# Tuning a minibinder against a bacterial RidA family protein

A phenylalanine stands out on one helical face of this bacterial RidA family protein, its aromatic ring set among small nonpolar residues and flanked by glutamates. A 71-residue minibinder lays its second helix across this face. All structures and binding effects described here come from computation rather than from experiment.

Target sequence: MTASSHTATTTQRPRFPVIALKNPCTGAGQYGGSPPDRLRPGSVRDVDHSRRTHTAAGAPEAIGPYSHAVSSQGLLFCSGQIPLDPQSGELVGDDAAAQAVRCLENLDAVCRSAGARLADAVRCTIYMTDLDDFAEVNEAYAGFFAEDPPSRVTVGVAALPRGAQVEIEAVVAVDG

Starting binder sequence: MSASEIIKKIDKGLDEVDLEISKRVRIKLAIRKYKRKENPSEEDVEQVIEILRERLDEKDYEELMEILESQ

Structure prediction before any mutation:
Amino acid sequence: MTASSHTATTTQRPRFPVIALKNPCTGAGQYGGSPPDRLRPGSVRDVDHSRRTHTAAGAPEAIGPYSHAVSSQGLLFCSGQIPLDPQSGELVGDDAAAQAVRCLENLDAVCRSAGARLADAVRCTIYMTDLDDFAEVNEAYAGFFAEDPPSRVTVGVAALPRGAQVEIEAVVAVDG
Amino acid sequence: MSASEIIKKIDKGLDEVDLEISKRVRIKLAIRKYKRKENPSEEDVEQVIEILRERLDEKDYEELMEILESQ
Repeated sequence: MTASSHTATTTQRPRFPVIALKNPCTGAGQYGGSPPDRLRPGSVRDVDHSRRTHTAAGAPEAIGPYSHAVSSQGLLFCSGQIPLDPQSGELVGDDAAAQAVRCLENLDAVCRSAGARLADAVRCTIYMTDLDDFAEVNEAYAGFFAEDPPSRVTVGVAALPRGAQVEIEAVVAVDG
Repeated sequence: MSASEIIKKIDKGLDEVDLEISKRVRIKLAIRKYKRKENPSEEDVEQVIEILRERLDEKDYEELMEILESQ
């Protein structure tokens, strides 16, 4: 169901009632043309750039205008996670390594909401406010990726939201 | 067996216990400072054991102890 048909945006621009003029039932040929042929060779409809948003109950609620993750074309693009407790929404973790674990746990919860696992990541990006903590963060991170770790970049940043020391984002393979 | 060897054995034994990944990582972080000491004492081993009792449930603690005893 598209909520856009219920908003005031339809008042200023005529909407083409594609569905309303066509068949509410499954009768043959309702979209004109070829009866019941819903698959055409070479049709651009099959290459649509559809996307799906995902929200995980086991990850902290979004604190802004973003989804936990969006999937498209066999990949899951996960929003960066700072080390918030999923229940309280408060920042947790006394050091960067503990914060990295929370970030990765939150990412894994997001992956699971989409039928994937963090272990299926193809790319991770680690943002740190103090790269002197790299060895500790790397050790914690390594525990999450025993075999075939994803590609990775780690960069120092001036600051992260809520005073976090670590933020991690991931791109994850999902069954296509 | 030295205190250092005992702590390292505990660390490796944690990989053999059926633990959730994040729980294993958090326990290893908690004992890391003792593992990295050049000459840990018997008191340091006691602190590591206390951390294990605090963070592992009874089943997992028993499994770890069995793994360590089977050496």

Each round mutates the binder and compares the result with the baseline, the best design so far.

## Round 1: Met65→Leu

In what direction, if any, would Met65→Leu move binding to the target?

Predicted binding stays about where it is. Position 65 lies in the binder's fourth helix, and neither methionine nor leucine keeps up a contact with the target, which may explain the indifference even though the modelled pose shifts. The starting design remains the baseline.

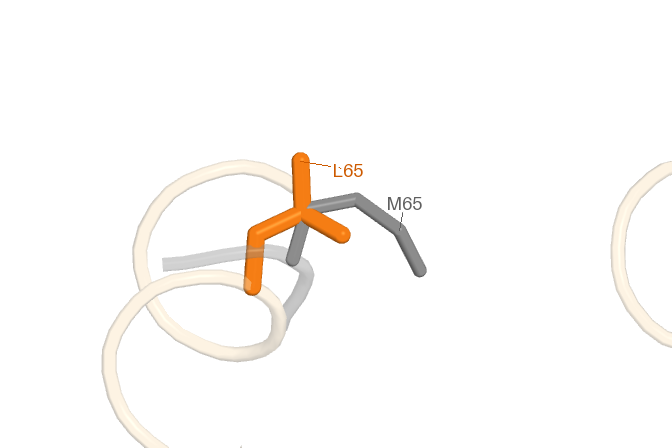
Met65→Leu is shown with the old side chain in gray and the new one in orange; target residues, blue in close-ups, are too distant to appear here. Throughout, dashed lines are the polar contacts of just the one model drawn; the description keeps to bonds found in a majority of the models.

## Round 2: Leu29→Met and Arg32→Ile

If the baseline acquires Leu29→Met and Arg32→Ile, which way would binding move?

Downward, the prediction says. In the binder's second helix, Leu29 rests against the target's Ala97 and Ala140, while Arg32 lies against target Glu136 and forms a salt bridge with Glu139. The variant cannot be placed reliably on the target, so its contacts are unknown. Losing a charge pair or making a nonpolar contact more flexible could each be costly, but the two effects cannot be separated. Neither mutation is kept.

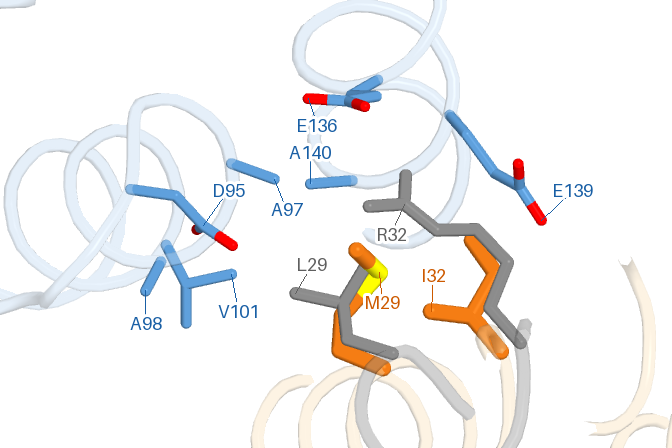
Leu29→Met and Arg32→Ile are shown with target residues including Ala97, Glu136, Glu139 and Ala140.

## Round 3: Ile21→Ala and Arg36→Lys

Does the variant with Ile21→Ala and Arg36→Lys retain less affinity than the baseline?

No, it is predicted to hold more. Both positions are in the binder's second helix. Alanine at 21 touches the target's Phe144, as isoleucine does, while the salt bridge from position 36 moves from target Glu139 to Glu136.

The binder also sits differently: its Arg32 now pairs with target Asp95, and its Leu29 meets target Ala97, Ala98 and Val101. A smaller side chain beside the ring may let the helix settle better, though this round alone cannot credit either mutation. Both enter the baseline.

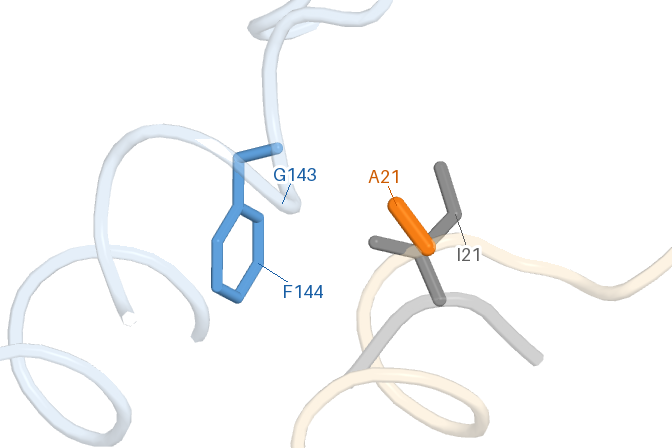
Ile21→Ala is shown beside the target's Gly143 and Phe144.

## Round 4: Lys36→Arg

Does Lys36→Arg bring about stronger binding than that of the baseline?

No, computed binding roughly matches it. Arginine keeps lysine's salt bridge to the target's Glu136 and also leans against that residue, so either positive side chain seems to serve. Because this variant differs from the starting design only by Ile21→Ala, it points to the alanine as the source of the gain in round 3. The baseline keeps Lys36.

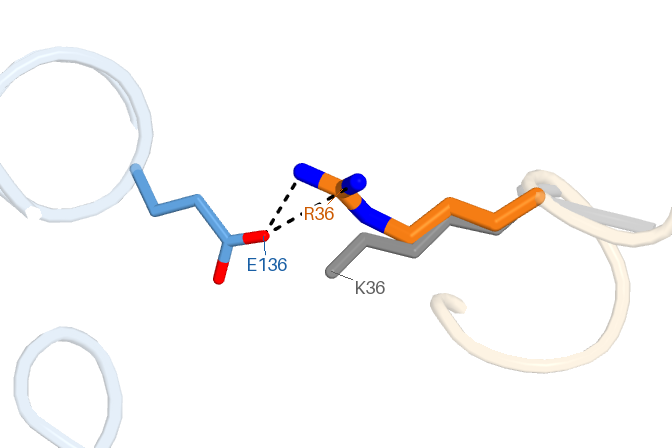
Lys36→Arg is shown with the target's Glu136.

## Round 5: Arg26→Pro

Which way, if at all, would Arg26→Pro shift binding?

Sharply downward, by prediction. From the middle of the second helix, binder Arg26 lies against the target's Val101 and forms a salt bridge with Glu105, despite the like charge of target Arg102 nearby. The proline variant has no dependable placement. Proline cannot make the salt bridge and also tends to disrupt helices, so either effect could contribute. Arg26 stays.

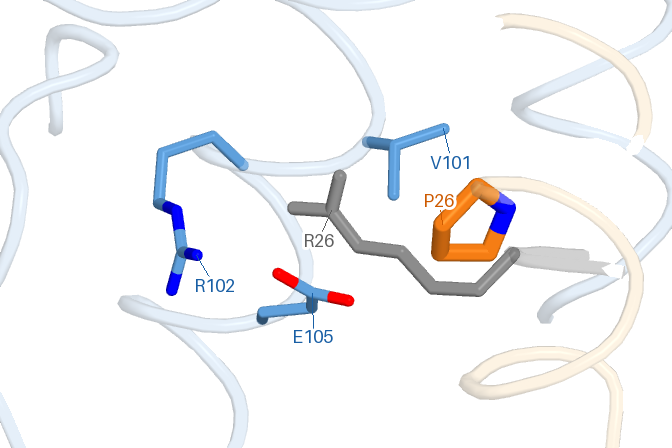
Arg26→Pro is shown with the target's Val101, Arg102 and Glu105.

## Round 6: Leu29→Ile

Supposing the baseline takes on Leu29→Ile, where would binding go?

Most likely down, according to the model. Binder Leu29 covers a nonpolar patch made of the target's Ala97, Ala98 and Val101. With isoleucine the pose is uncertain, so there are no new contacts to explain the loss. The two side chains are equal in size, but isoleucine branches closer to the backbone, suggesting that shape matters here. Leu29 is retained.

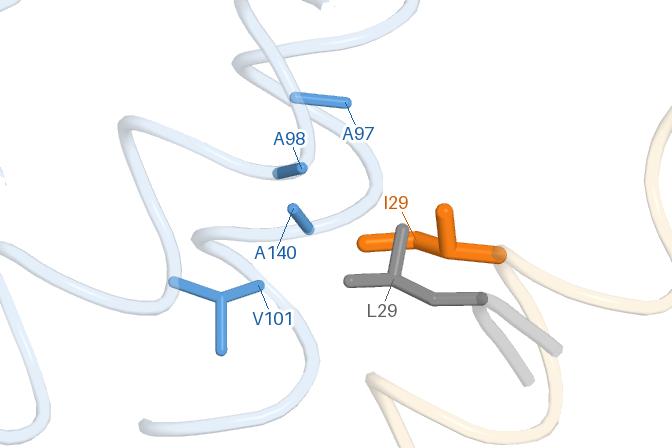
Leu29→Ile is shown among the target's Ala97, Ala98, Val101 and Ala140.

## Round 7: Asp11→Ser and Arg32→Gln

Is the variant carrying Asp11→Ser and Arg32→Gln left with less affinity than the baseline?

Yes, its predicted affinity is lower. Asp11, in the binder's first helix, sits near the like-charged target Glu139, and binder Arg32 pairs with target Asp95. Neither replacement makes a lasting contact, and binder Lys35 also loses its salt bridge to Glu139. The lost charge pairs plausibly outweigh any relief from repulsion, although neither mutation is tested alone here. The baseline is unchanged.

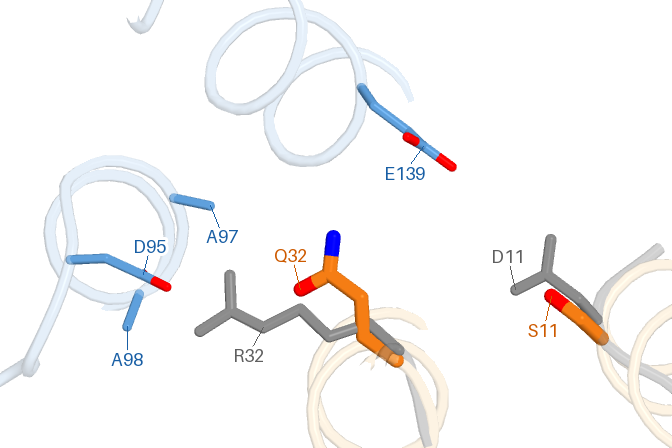
Asp11→Ser and Arg32→Gln are shown with the target's Asp95, Ala97, Ala98 and Glu139.

## Round 8: Lys35→Arg

Does Lys35→Arg make binding stronger than in the baseline?

No, the two are predicted to bind about equally. Either residue reaches from the second helix to form a salt bridge with the target's Glu139. Binder Lys36 also gains a bridge to Glu139 in the variant, a reminder that an extra modelled charge pair need not improve a design. Lys35 stays.

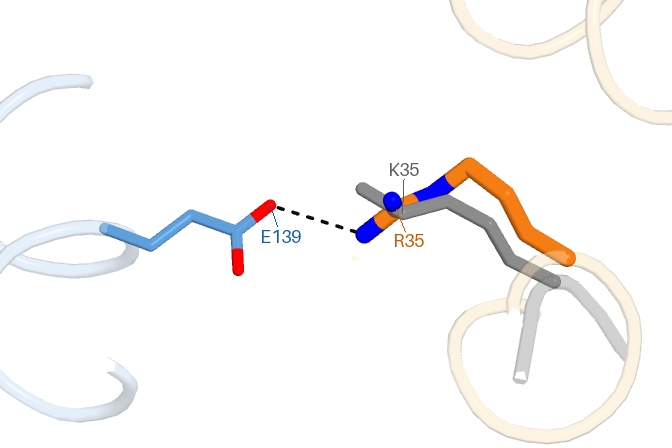
Lys35→Arg is shown with the target's Glu139.

## Round 9: Arg26→Thr

In what direction, if any, would Arg26→Thr take binding?

Predicted binding falls steeply, and the model finds no trustworthy arrangement of the complex. Threonine is short and uncharged, ill suited to replacing arginine's contact with target Val101 or its salt bridge to Glu105. As it disturbs helices less than proline does, the large loss in both cases suggests that the arginine side chain itself matters. The mutation is dropped.

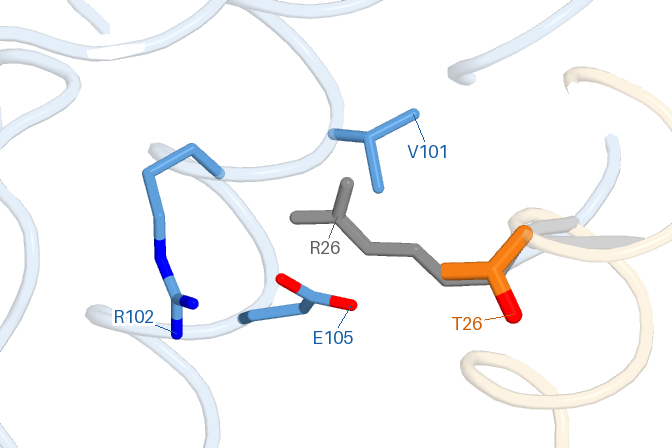
Arg26→Thr is shown with the variant laid onto the baseline's pose, near the target's Val101, Arg102 and Glu105.

## Round 10: Val25→Ile and Lys36→Leu

Were the baseline to acquire Val25→Ile and Lys36→Leu, how would binding move?

Far downward, in the prediction. Val25, in the binder's second helix, nestles among the target's Val101, Ala140, Gly143 and Phe144, and binder Lys36 pairs with target Glu136. The variant's position on the target is unresolved. Crowding at 25 and the loss of charge at 36 are both possible causes, and neither mutation is carried forward.

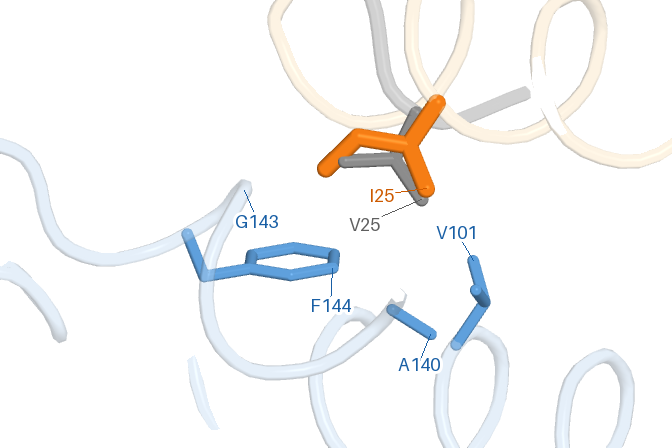
Val25→Ile from the double mutant is shown with the target's Val101, Ala140, Gly143 and Phe144.

## Round 11: Val25→Ile

Does the variant with Val25→Ile alone retain less affinity than the baseline?

Yes, it is expected to retain less, and again no reliable pose emerges. Valine already lies close to the target's Ala140, Gly143 and Phe144, so there may be no room for another carbon. The loss is milder than in round 10, which suggests that Lys36→Leu does additional harm there. The baseline stands.

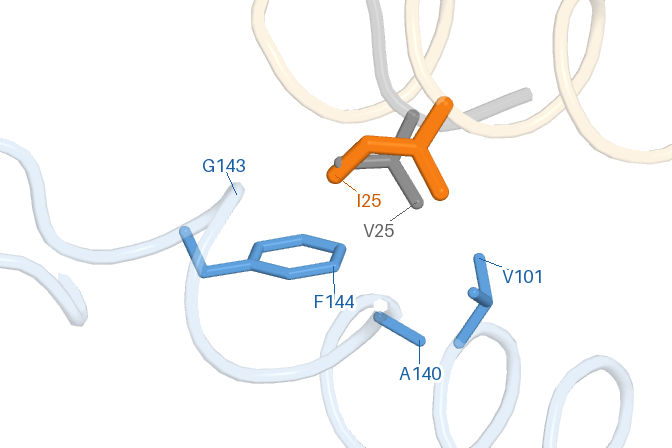
Val25→Ile alone is shown with the target's Val101, Ala140, Gly143 and Phe144.

## Round 12: Arg32→Leu

Does Arg32→Leu produce stronger binding than the baseline's?

No, modelled binding weakens greatly. The mutation removes the salt bridge to the target's Asp95, and the binder can no longer be positioned with confidence. Leucine presumably gives up arginine's interaction without supplying an adequate substitute, which would also fit the variants containing isoleucine or glutamine here. It is not adopted.

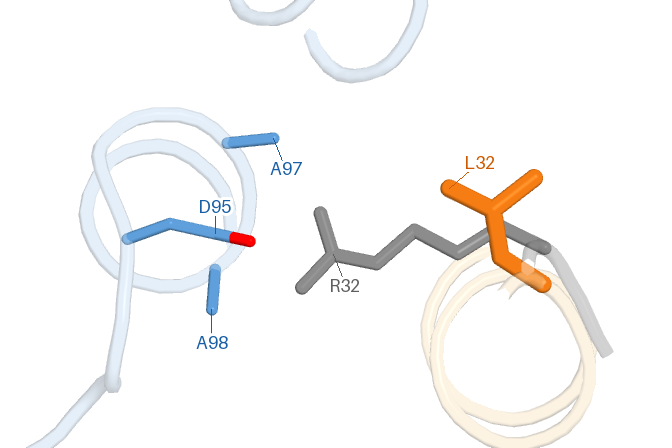
Arg32→Leu is shown with the target's Asp95, Ala97 and Ala98.

## Round 13: Val25→Ala

Which way, if any, would Val25→Ala move binding?

Upward, as computed. Alanine keeps valine's contacts with the target's Val101 and Phe144 but gives up Ala140 and Gly143, and binder Ser22 loses touch with Phe144. These lost contacts do not explain a gain. Still, alanine ranks above valine and valine above isoleucine, which suggests a tight space; alanine's greater readiness to form a helix may help too. Ala25 joins the baseline.

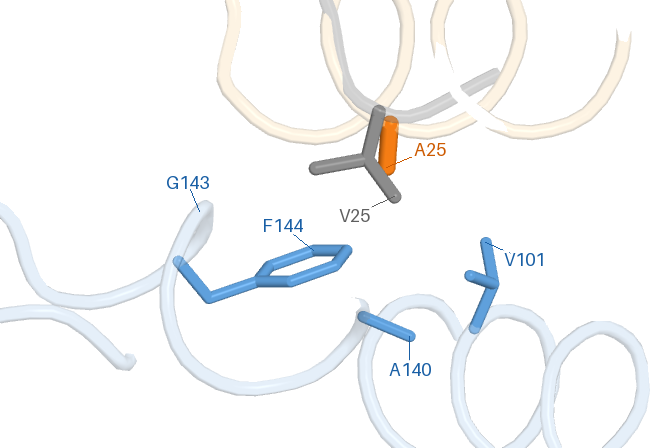
Val25→Ala is shown with the target's Val101, Ala140, Gly143 and Phe144.

## Round 14: Arg32→Phe

If Arg32→Phe is introduced into the baseline, where would binding head?

Upward, the model predicts. The salt bridge to target Asp95 disappears, and the ring lies instead along the target's Ala135, Glu136 and Glu139. Elsewhere, binder Asp15, Ser22 and Arg24 gain contacts with target Ala146, Phe144 and Gly143, respectively. Binder Ala25 and Leu29 both leave target Val101, and Leu29 also leaves Ala98.

Glutamates have nonpolar stems, and a broad, flat ring may cover them better than leucine or isoleucine can. Those variants still carry Val25, however, so the benefit might also depend on Ala25. Phe32 is carried forward.

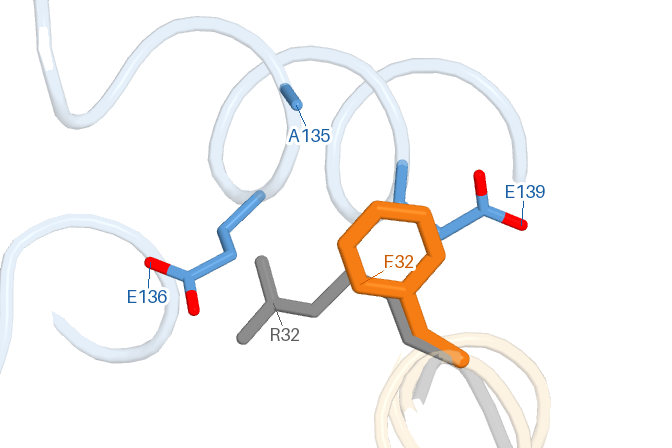
Arg32→Phe is shown with the old binder laid onto the new pose, beside the target's Ala135, Glu136 and Glu139.

## Round 15: Asp11→Ser

Does the Asp11→Ser variant hold less affinity than the baseline?

No, its predicted affinity is higher. Aspartate puts a negative charge near the target's Glu139, whereas serine forms a hydrogen bond with it, apparently turning repulsion into attraction. This suggests that Arg32→Gln drives the loss in round 7, although the baseline differs between the two rounds. Ser11 is kept.

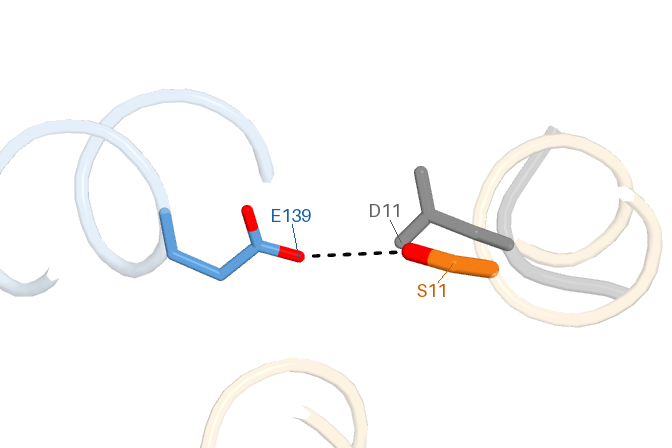
Asp11→Ser is shown with the target's Glu139.

## Round 16: Ala21→Glu

Does Ala21→Glu lead to stronger binding than that of the baseline?

No, binding is predicted to weaken. Glutamate still touches the target's Phe144, but it brings a negative charge close to target Asp108. That repulsion, perhaps together with renewed bulk beside the ring, is a likely cause. Ala21 stays.

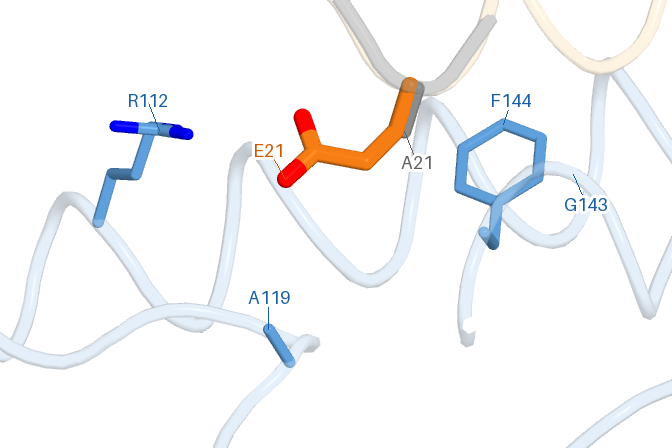
Ala21→Glu is shown with the target's Arg112, Ala119, Gly143 and Phe144.

## The resulting design

The best design is the baseline from round 15, carrying Asp11→Ser, Ile21→Ala, Val25→Ala, Arg32→Phe and Arg36→Lys. It is predicted to bind far better than the starting design, and its interface is modelled with confidence.

Final binder sequence: MSASEIIKKISKGLDEVDLEASKRARIKLAIFKYKKKENPSEEDVEQVIEILRERLDEKDYEELMEILESQ

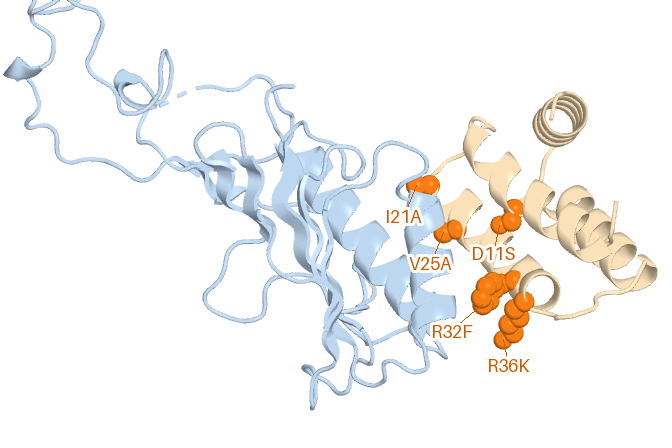
The whole final complex is shown with the target in pale blue, the binder in pale orange and the side chains that differ from the start as orange spheres.

## What this target wants from a binder

The binder's second helix carries most of the interface. The predictions favor small side chains facing the target's Phe144, with alanine at binder positions 21 and 25. Further along, they favor arginine at 26 to reach target Val101 and Glu105, leucine at 29 over target Ala97 and Ala140, and, at least alongside Ala25, phenylalanine at 32 against target Ala135, Glu136 and Glu139.

Those two glutamates also take polar partners. Lysine and arginine fare about equally at binder positions 35 and 36, and a neutral hydrogen-bonding serine suits position 11.

The predictions argue against acidic residues at binder positions 11 and 21, isoleucine at 25 or 29, proline or threonine at 26, and leucine at 32. Isoleucine or glutamine at 32 and leucine at 36 also look unfavorable, though that evidence comes only from paired mutations.